Residue substitutions in a minibinder directed at ADP-ribose pyrophosphatase YjhB

The target is ADP-ribose pyrophosphatase YjhB, a NUDIX-family protein, and the binder is a minibinder of 83 residues. The structures and binding effects described here are inferred by computation; none was observed by experiment.

Target sequence: MSVDPRVDPAVSCVFVCHDDAGRVLLARRGAGARDEPGTWDTGAGALEHGESFADAVRREVREEYTAAALDVQTIGVRNILRSGSHWVAVVNAVRVDPAAVAIGEPHKFDELGWFALDALPSPLHSQLPATIELFRAAAR

Starting binder sequence, the first baseline: MFVLAQVYDKETGEITFPVMPEENYEKFAEKQRRKGHDVYLVAKLEKPHPSDEDVRDIIEFLKKGPSPKEFKNFLKFYFASKR

The two are predicted to dock like this:
């Protein structure tokens, strides 16, 4: 039997926090990160049972960055199929007040930065380019 | 003016459903074609984003394992039937 019928895709809420000037907030993954430590990425968190996508994003932005989500806009869904796994990323653009932003989970991230889209840091998490492509497409 | 698109990367099998202003679509689509991806404009959205219900319905259909063509057709019908 090649497919386990009880394996549902994991759902992750990805949030690209941005200011009014088109800069994005990225965090450098710390030594305690599950994968790709030292790389820059957005935040993300699992959808919890009974939670709307927007509420999940508001909760996670507060947990990871100490900031309120001032506006949440879904900018895409990525259906990712890999050997042995299936996950769905619901990607959101989230407006935050830069003055409110701080590291809320220092065991996961060791640095924050605000970056223009043409001046992103290096190295990037392997998934960040696809996330940023959605953000660029959604920008007005 | 917001649209939902579908992008299929044949090399990875990844399907993506970008949401963007309608005026951004053609430039976005040309960039995807230059990467070798299939890209379709699927629906015009009444709101500047899909609702939670829409996203959940998309996820449930994805669990059925539809082909990219079947998914494109599902989405066009789905959004055509909404207010």
């Amino acid at each position: 039997m090649s497919v386990d019928p009880r394996v549902d895709p994991a759902v992750s809420c990805v949030f690209v926090c941005h200011d009014d000037a088109g800069r994005v907030l990225l965090a450098r993954r710390g030594a305690g990160a599950r994968d790709e430590p030292g790389t820059w990425d957005t935040g993300a968190g699992a959808l919890e049972h009974g939670e709307s996508f927007a509420d999940a994003v508001r909760r996670e932005v507060r947990e990871e960055y100490t900031a309120a989500a001032l506006d949440v806009q879904t900018i895409g869904v990525r259906n990712i199929l890999r050997s042995g796994s299936h996950w769905v990323a619901v990607v959101n653009a989230v407006r935050v007040d830069p003055a409110a932003v701080a590291i809320g989970e220092p065991h996961k991230f060791d640095e924050l930065g605000w970056f223009a889209l043409d001046a992103l840091p290096s190295p990037l998490h392997s998934q960040l380019p696809a996330t940023i492509e959605l953000f660029r497409a959604a920008a007005r | 003016m917001f649209v939902l698109a579908q992008v299929y990367d044949k090399e990875t099998g990844e399907i993506t459903f970008p949401v963007m202003p309608e005026e951004n679509y053609e430039k976005f689509a040309e960039k995807q074609r230059r990467k070798g991806h299939d890209v379709y404009l699927v629906a015009k959205l009444e709101k500047p984003h899909p609702s939670d219900e829409d996203v959940r319905d998309i996820i449930e259909f994805l669990k059925k394992g539809p082909s990219p063509k079947e998914f494109k057709n599902f989405l066009k019908f789905y959004f055509a039937s909404k207010r």

The first design carried V55→F, in helix 2 of the binder. Binding to the target was expected to decrease relative to the baseline. V55 had packed against the target's F53 and V90. F55 kept F53, lost V90 and reached T74 and V77 instead. Elsewhere, the backbone hydrogen bond from binder P48 to target Q73 disappeared, as did the packing of binder R56 on F53, while binder P21 and E23 gained contacts with target R140. The larger aromatic ring probably disturbed its neighbours more than its new contacts repaid. The starting sequence remained the baseline.

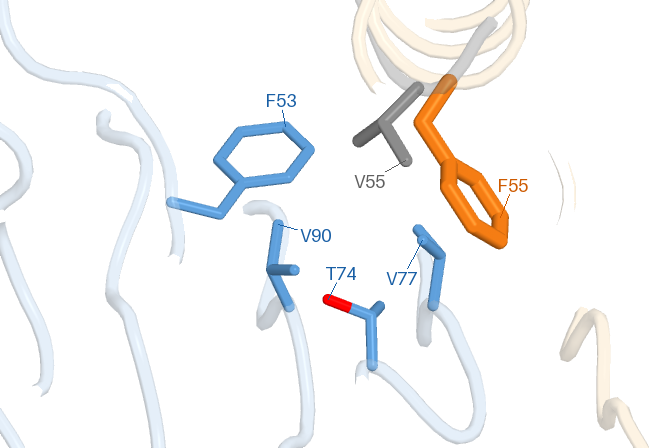
Close-up of V55→F, with the old side chain in gray, the new one in orange and target residues F53, T74, V77 and V90 in blue. Throughout, dashed lines are the polar contacts of just the one model drawn; the text follows the consensus of the predictions, so the two can differ.

The next design combined K31→L, in helix 1, with P48→I, in a loop. The modelled interaction was undermined by the pair. Residue 31 had no steady contact with the target before or after. P48 had made a backbone hydrogen bond to target Q73, whereas I48 only grazed that residue. New contacts from binder P21 and E23 to target R140 did not offset the change. The lost hydrogen bond may account for the result, but the two substitutions were not separated. Neither was kept.

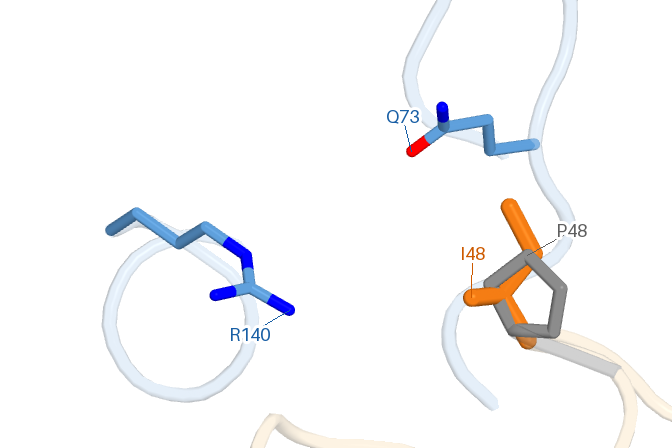
Close-up of P48→I, with target residues Q73 and R140.

I15→L changed a residue in strand 2 of the binder. What followed for predicted binding was enhancement, and L15 was carried into the baseline. I15 had made a backbone hydrogen bond to N79, on a strand of the target, and L15 made the same one. Both side chains are apolar and equal in size, differing only in where they branch. The listed contacts do not explain the gain.

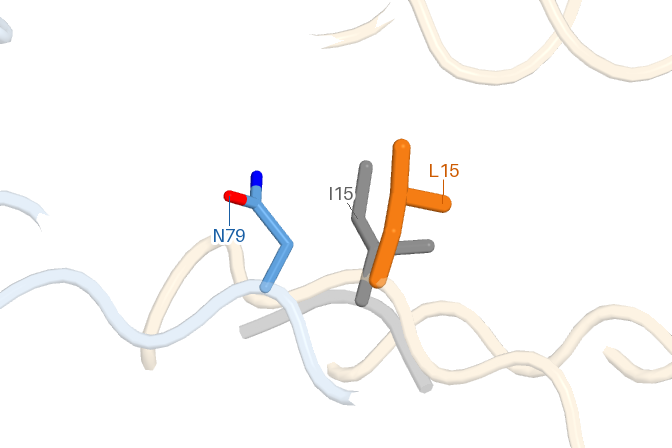
Close-up of I15→L, with target residue N79.

E14→D + P18→K altered two further positions in strand 2. The computed verdict was a much impaired binder. E14 had formed salt bridges with target R78 and R82, packed on I80 and L81, and hydrogen-bonded to the backbone of L81. D14 retained only the salt bridges, consistent with its shorter side chain. K18 kept the packing of P18 on target L134 and added a salt bridge with E133. Contacts from binder P48, P50 and D52 were also lost. The drop belongs to the pair, and the baseline stayed as it was.

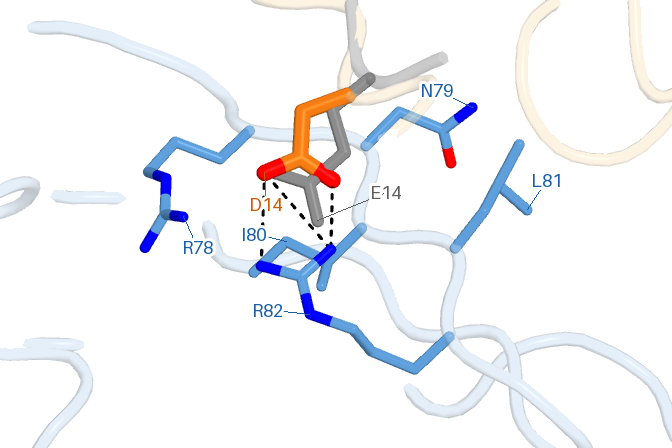
Close-up of E14→D, with target residues R78, N79, I80, L81 and R82.

L15→S returned to the position beside target N79. With it introduced, the predicted affinity of the binder fell. The backbone hydrogen bond to N79 was still present, so its loss cannot be the cause. What changed was the side chain, from a large apolar one to a small polar one, which suggests that this position benefits from hydrophobic bulk. L15 was retained.

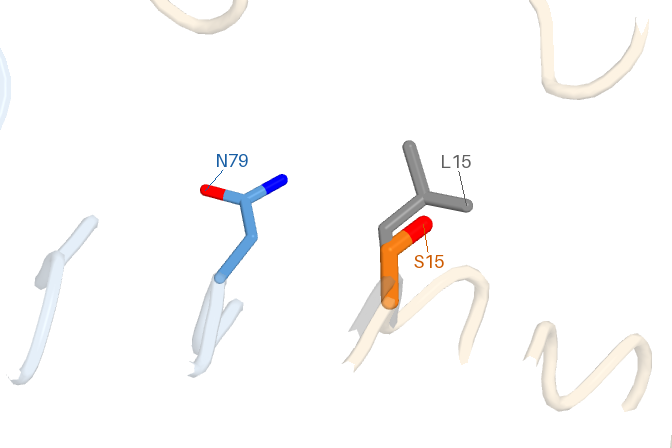
Close-up of L15→S, with target residue N79.

V19→I + R56→K joined a strand 2 residue with one in helix 2. Predicted binding was worse than that of the baseline. I19 kept the backbone hydrogen bond to target I75 and packed more widely, on T74, I75 and G76. K56 still packed on F53 but no longer made R56's side-chain hydrogen bond to the backbone of target E51. Contacts from binder P48, P50 and D52 disappeared as well. More packing at residue 19 did not compensate, though the pair leaves each share unresolved. Both original residues stayed.

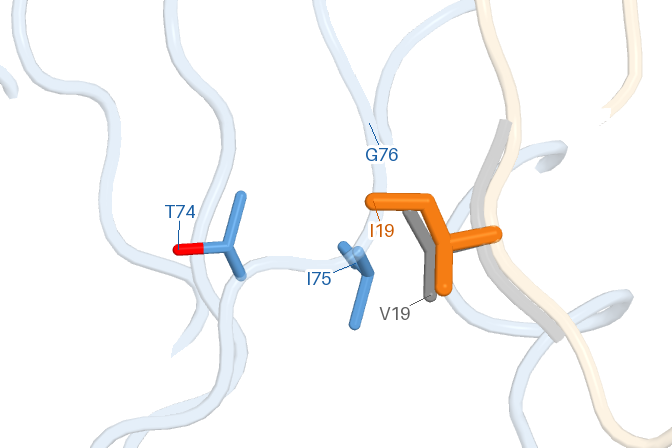
Close-up of V19→I, with target residues T74, I75 and G76.

M20→K + Q32→M changed strand 2 and helix 1 together. Binding was expected to decrease sharply relative to the baseline. M20 had packed on A137, near the target's C-terminal end, and Q32 had hydrogen-bonded to E133. Neither replacement settled into a reliably modelled position, so its new contacts cannot be read. A plausible reason is that a charge replaced an apolar contact while an apolar side chain replaced a polar one. The pair was not carried forward.

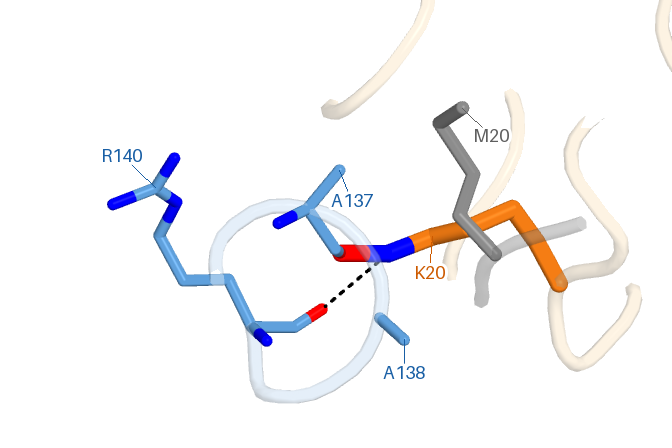
Close-up of M20→K, with target residues A137, A138 and R140.

Q32→N tested the helix 1 position by itself. The modelled interaction was essentially undisturbed. N32 preserved the hydrogen bond to target E133, and binder F28 gained packing on the same residue, while binder K63 lost its contact with D8. Q and N carry the same amide group on side chains of different length, which probably explains why the change was tolerated. With no clear gain, Q32 remained in the baseline.

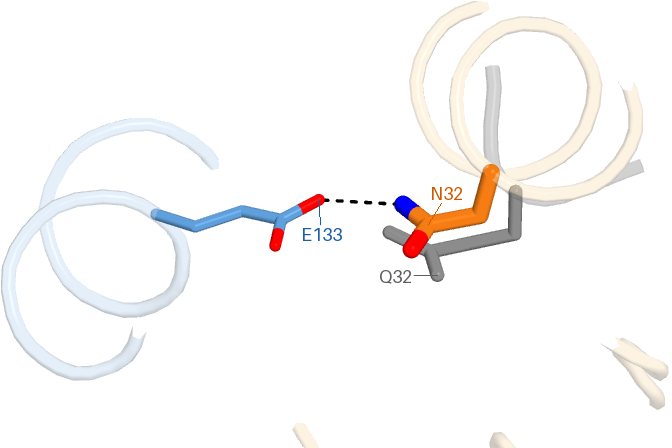
Close-up of Q32→N, with target residue E133.

V19→L placed a larger apolar residue in strand 2. What followed for predicted binding was impairment. L19 kept the backbone hydrogen bond to target I75 and its packing there, and added packing on T74. As with I19 in the earlier pair, a broader contact did not bring a better result. The extra bulk may fit poorly, although the contacts themselves show no loss. V19 was kept.

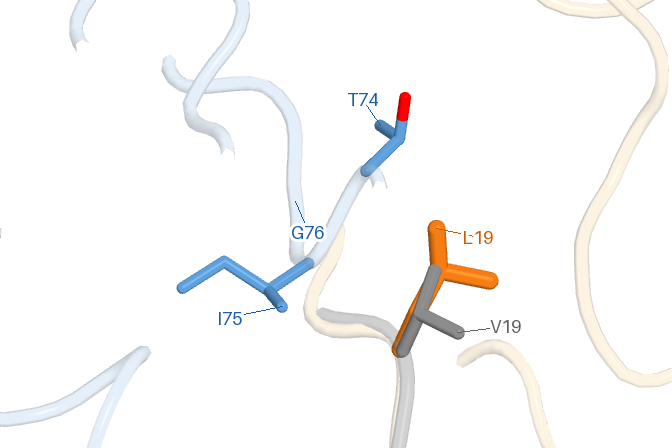
Close-up of V19→L, with target residues T74, I75 and G76.

I59→L altered a residue in helix 2 that faces an apolar part of the target. The computed verdict was a much impaired binder. I59 had packed on V11, F53 and V88; L59 held on to F53 and V88 but lost V11. Binder H49 gained packing on T74. The two side chains are equal in size and hydrophobicity, so their different branching probably matters here. I59 stayed in place.

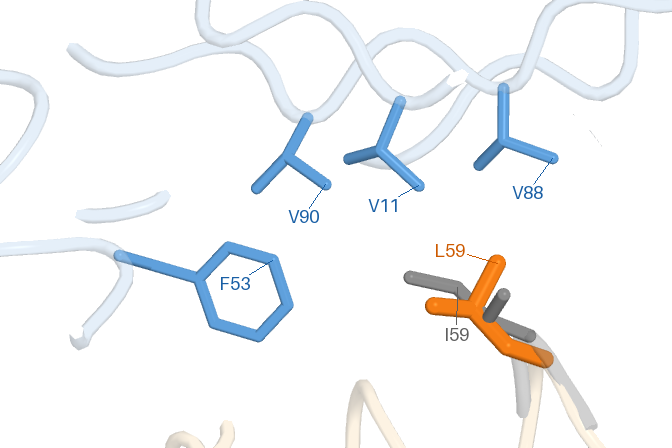
Close-up of I59→L, with target residues V11, F53, V88 and V90.

L15→R + D52→M changed strand 2 and the beginning of the helix 2 contact region. With both introduced, predicted affinity fell by a large margin. R15 retained the backbone hydrogen bond to target N79 but put a charge where an apolar side chain had been. M52 still packed on F53, yet lost D52's packing on S52 and its side-chain hydrogen bond to the F53 backbone. Binder P50, R56 and K63 also lost contacts. Either substitution could have contributed, and neither entered the baseline.

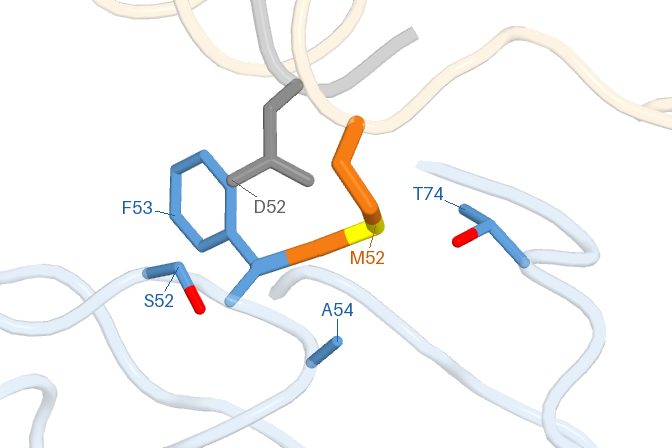
Close-up of D52→M, with target residues S52, F53, A54 and T74.

K63→A shortened a side chain in helix 2. Predicted binding was about on par with that of the baseline. K63 had packed on D8 and P9, in a loop of the target. A63 kept P9, lost D8 and made a backbone hydrogen bond to R6, while binder D52 lost its packing on S52. The long, charged side chain therefore seems dispensable at this position. K63 nevertheless remained.

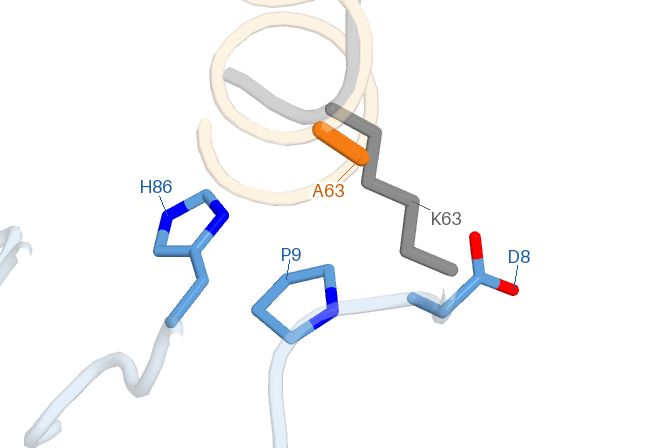
Close-up of K63→A, with target residues D8, P9 and H86.

K63→F put an aromatic residue at the same place. Binding was expected to stay roughly level with the baseline. F63 kept the packing on P9 and exchanged D8 for V88. Binder D52 lost its packing on S52 and its hydrogen bond to the F53 backbone. The new apolar contact may have balanced those losses. The baseline again retained K63.

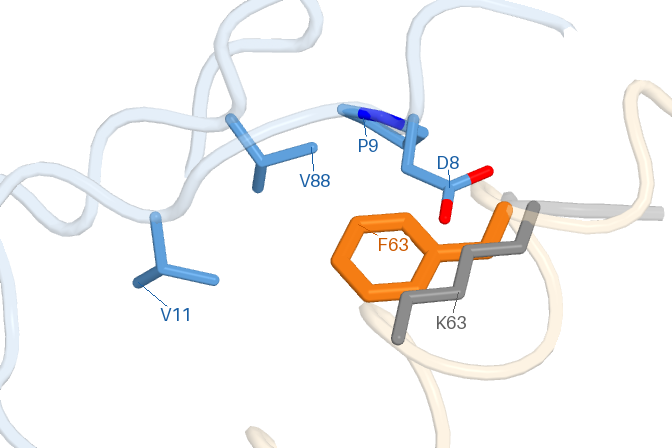
Close-up of K63→F, with target residues D8, P9, V11 and V88.

P50→T changed a loop residue next to helix 2. The modelled interaction was undermined. P50 had packed on T74, on a strand of the target, whereas T50 only skimmed it. Binder D52 and K63 also lost contacts, with S52 and D8 respectively. Replacing an apolar ring with a polar side chain probably weakened the local packing. P50 was kept.

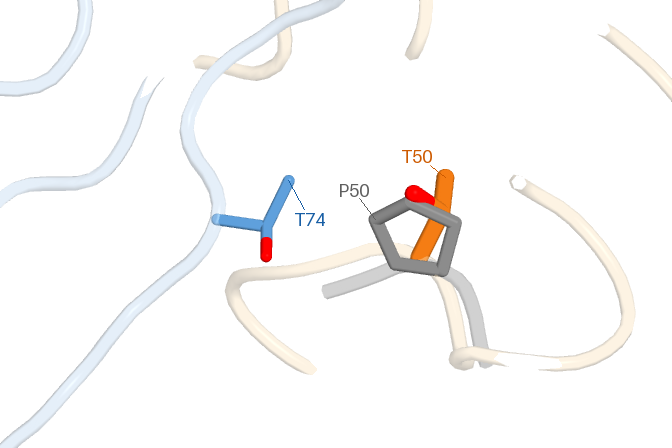
Close-up of P50→T, with target residue T74.

F2→L + L15→A paired a strand 1 residue with the strand 2 position examined before. What followed for predicted binding was severe impairment. Residue 2 was marginal throughout, with F2 grazing target Q73 and L2 grazing R140. A15 still made the backbone hydrogen bond to N79 but offered much less apolar surface than L15. Binder P48 lost its hydrogen bond to Q73, and K63 its contact with D8. The shortened residue 15 is a plausible cause, though the pair does not prove it. Both changes were set aside.

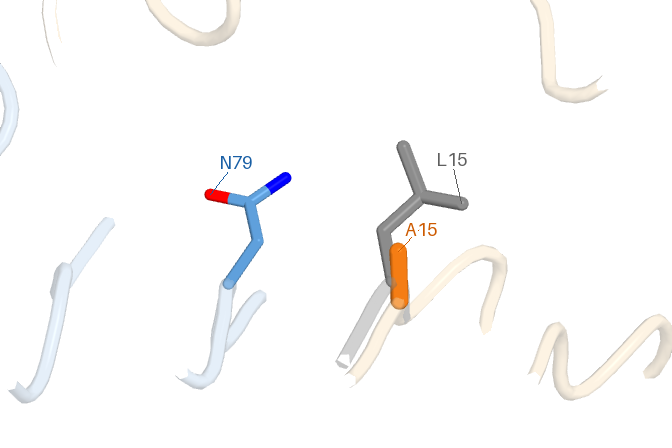
Close-up of L15→A, with target residue N79.

F17→L + D52→E joined strand 2 with helix 2. The computed verdict was an improved binder, and both substitutions entered the baseline alongside L15. L17 kept the backbone hydrogen bond to target V77 but lost the packing of F17 on that residue. E52 reproduced every contact of D52: packing on S52 and F53, and a side-chain hydrogen bond to the F53 backbone. E preserves the negative charge of D on a longer side chain. The contacts do not explain the gain, nor show which substitution supplied it.

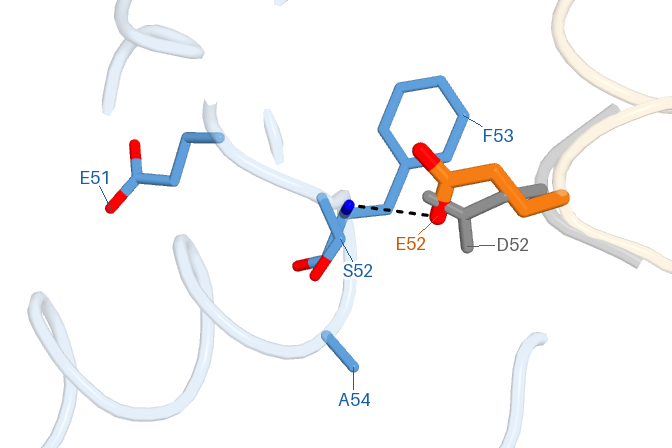
Close-up of D52→E, with target residues E51, S52, F53 and A54.

K44→E + E46→D altered strand 3 and the loop after it. With both introduced, predicted affinity held about steady. None of the residues involved, old or new, had a steady contact with the target; the only listed difference was that binder H49 gained packing on T74. Distance from the interface probably explains why even a reversal of charge at residue 44 mattered little. K44 and E46 were retained.

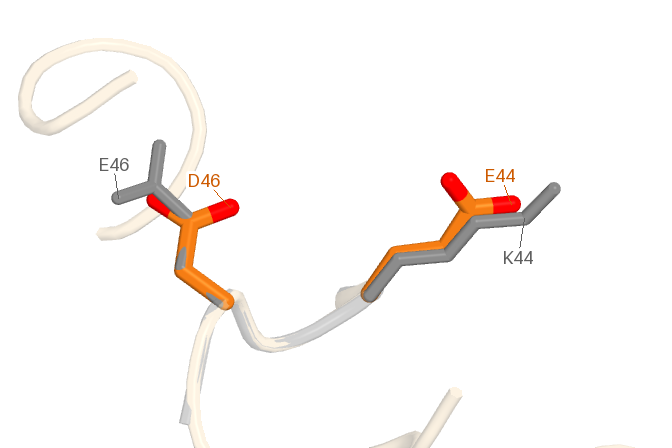
Close-up of K44→E and E46→D, with no target residue near enough to be drawn.

The best design overall was therefore the starting binder with I15→L, F17→L and D52→E, and it was predicted to bind better than the start.

Final binder sequence: MFVLAQVYDKETGELTLPVMPEENYEKFAEKQRRKGHDVYLVAKLEKPHPSEEDVRDIIEFLKKGPSPKEFKNFLKFYFASKR

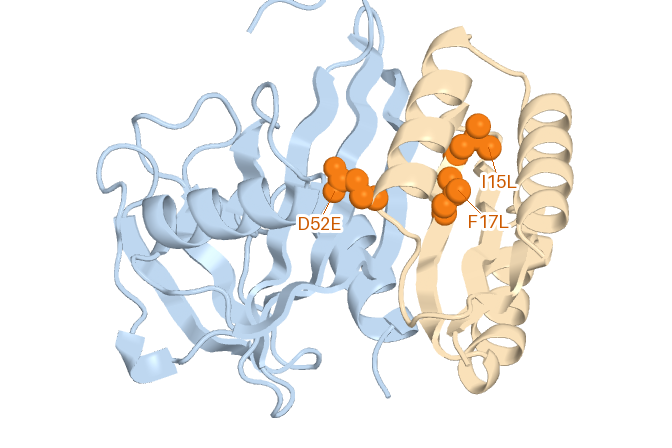
The whole final complex, with the target in pale blue, the binder in pale orange and the side chains that differ from the start as orange spheres.

Taken together, the predictions favor a binder whose strand 2 runs along the target strand containing I75, V77 and N79, held by backbone hydrogen bonds from residues 19, 17 and 15. Those bonds are not enough alone: at residue 15, L was favored over I and S, and the pairs containing R or A also did badly. At residue 19, V was favored over L, and the pair containing I fared no better. At the target's F53, V11 and V88, helix 2 is best served by I59, and V55 was preferred to a bulkier F. Residue 52 appears to suit an acidic side chain, though it was only ever changed alongside another residue. P50 is favored for its apolar packing on T74, and P48 may matter for its bond to Q73. Near the target's E133, an amide at residue 32 seems suitable, as Q or N. Residue 63 tolerates K, A or F. The changes to treat with caution are polar or shortened side chains at residue 15, added bulk at residues 19 and 55, and, less certainly, a charge at residue 20.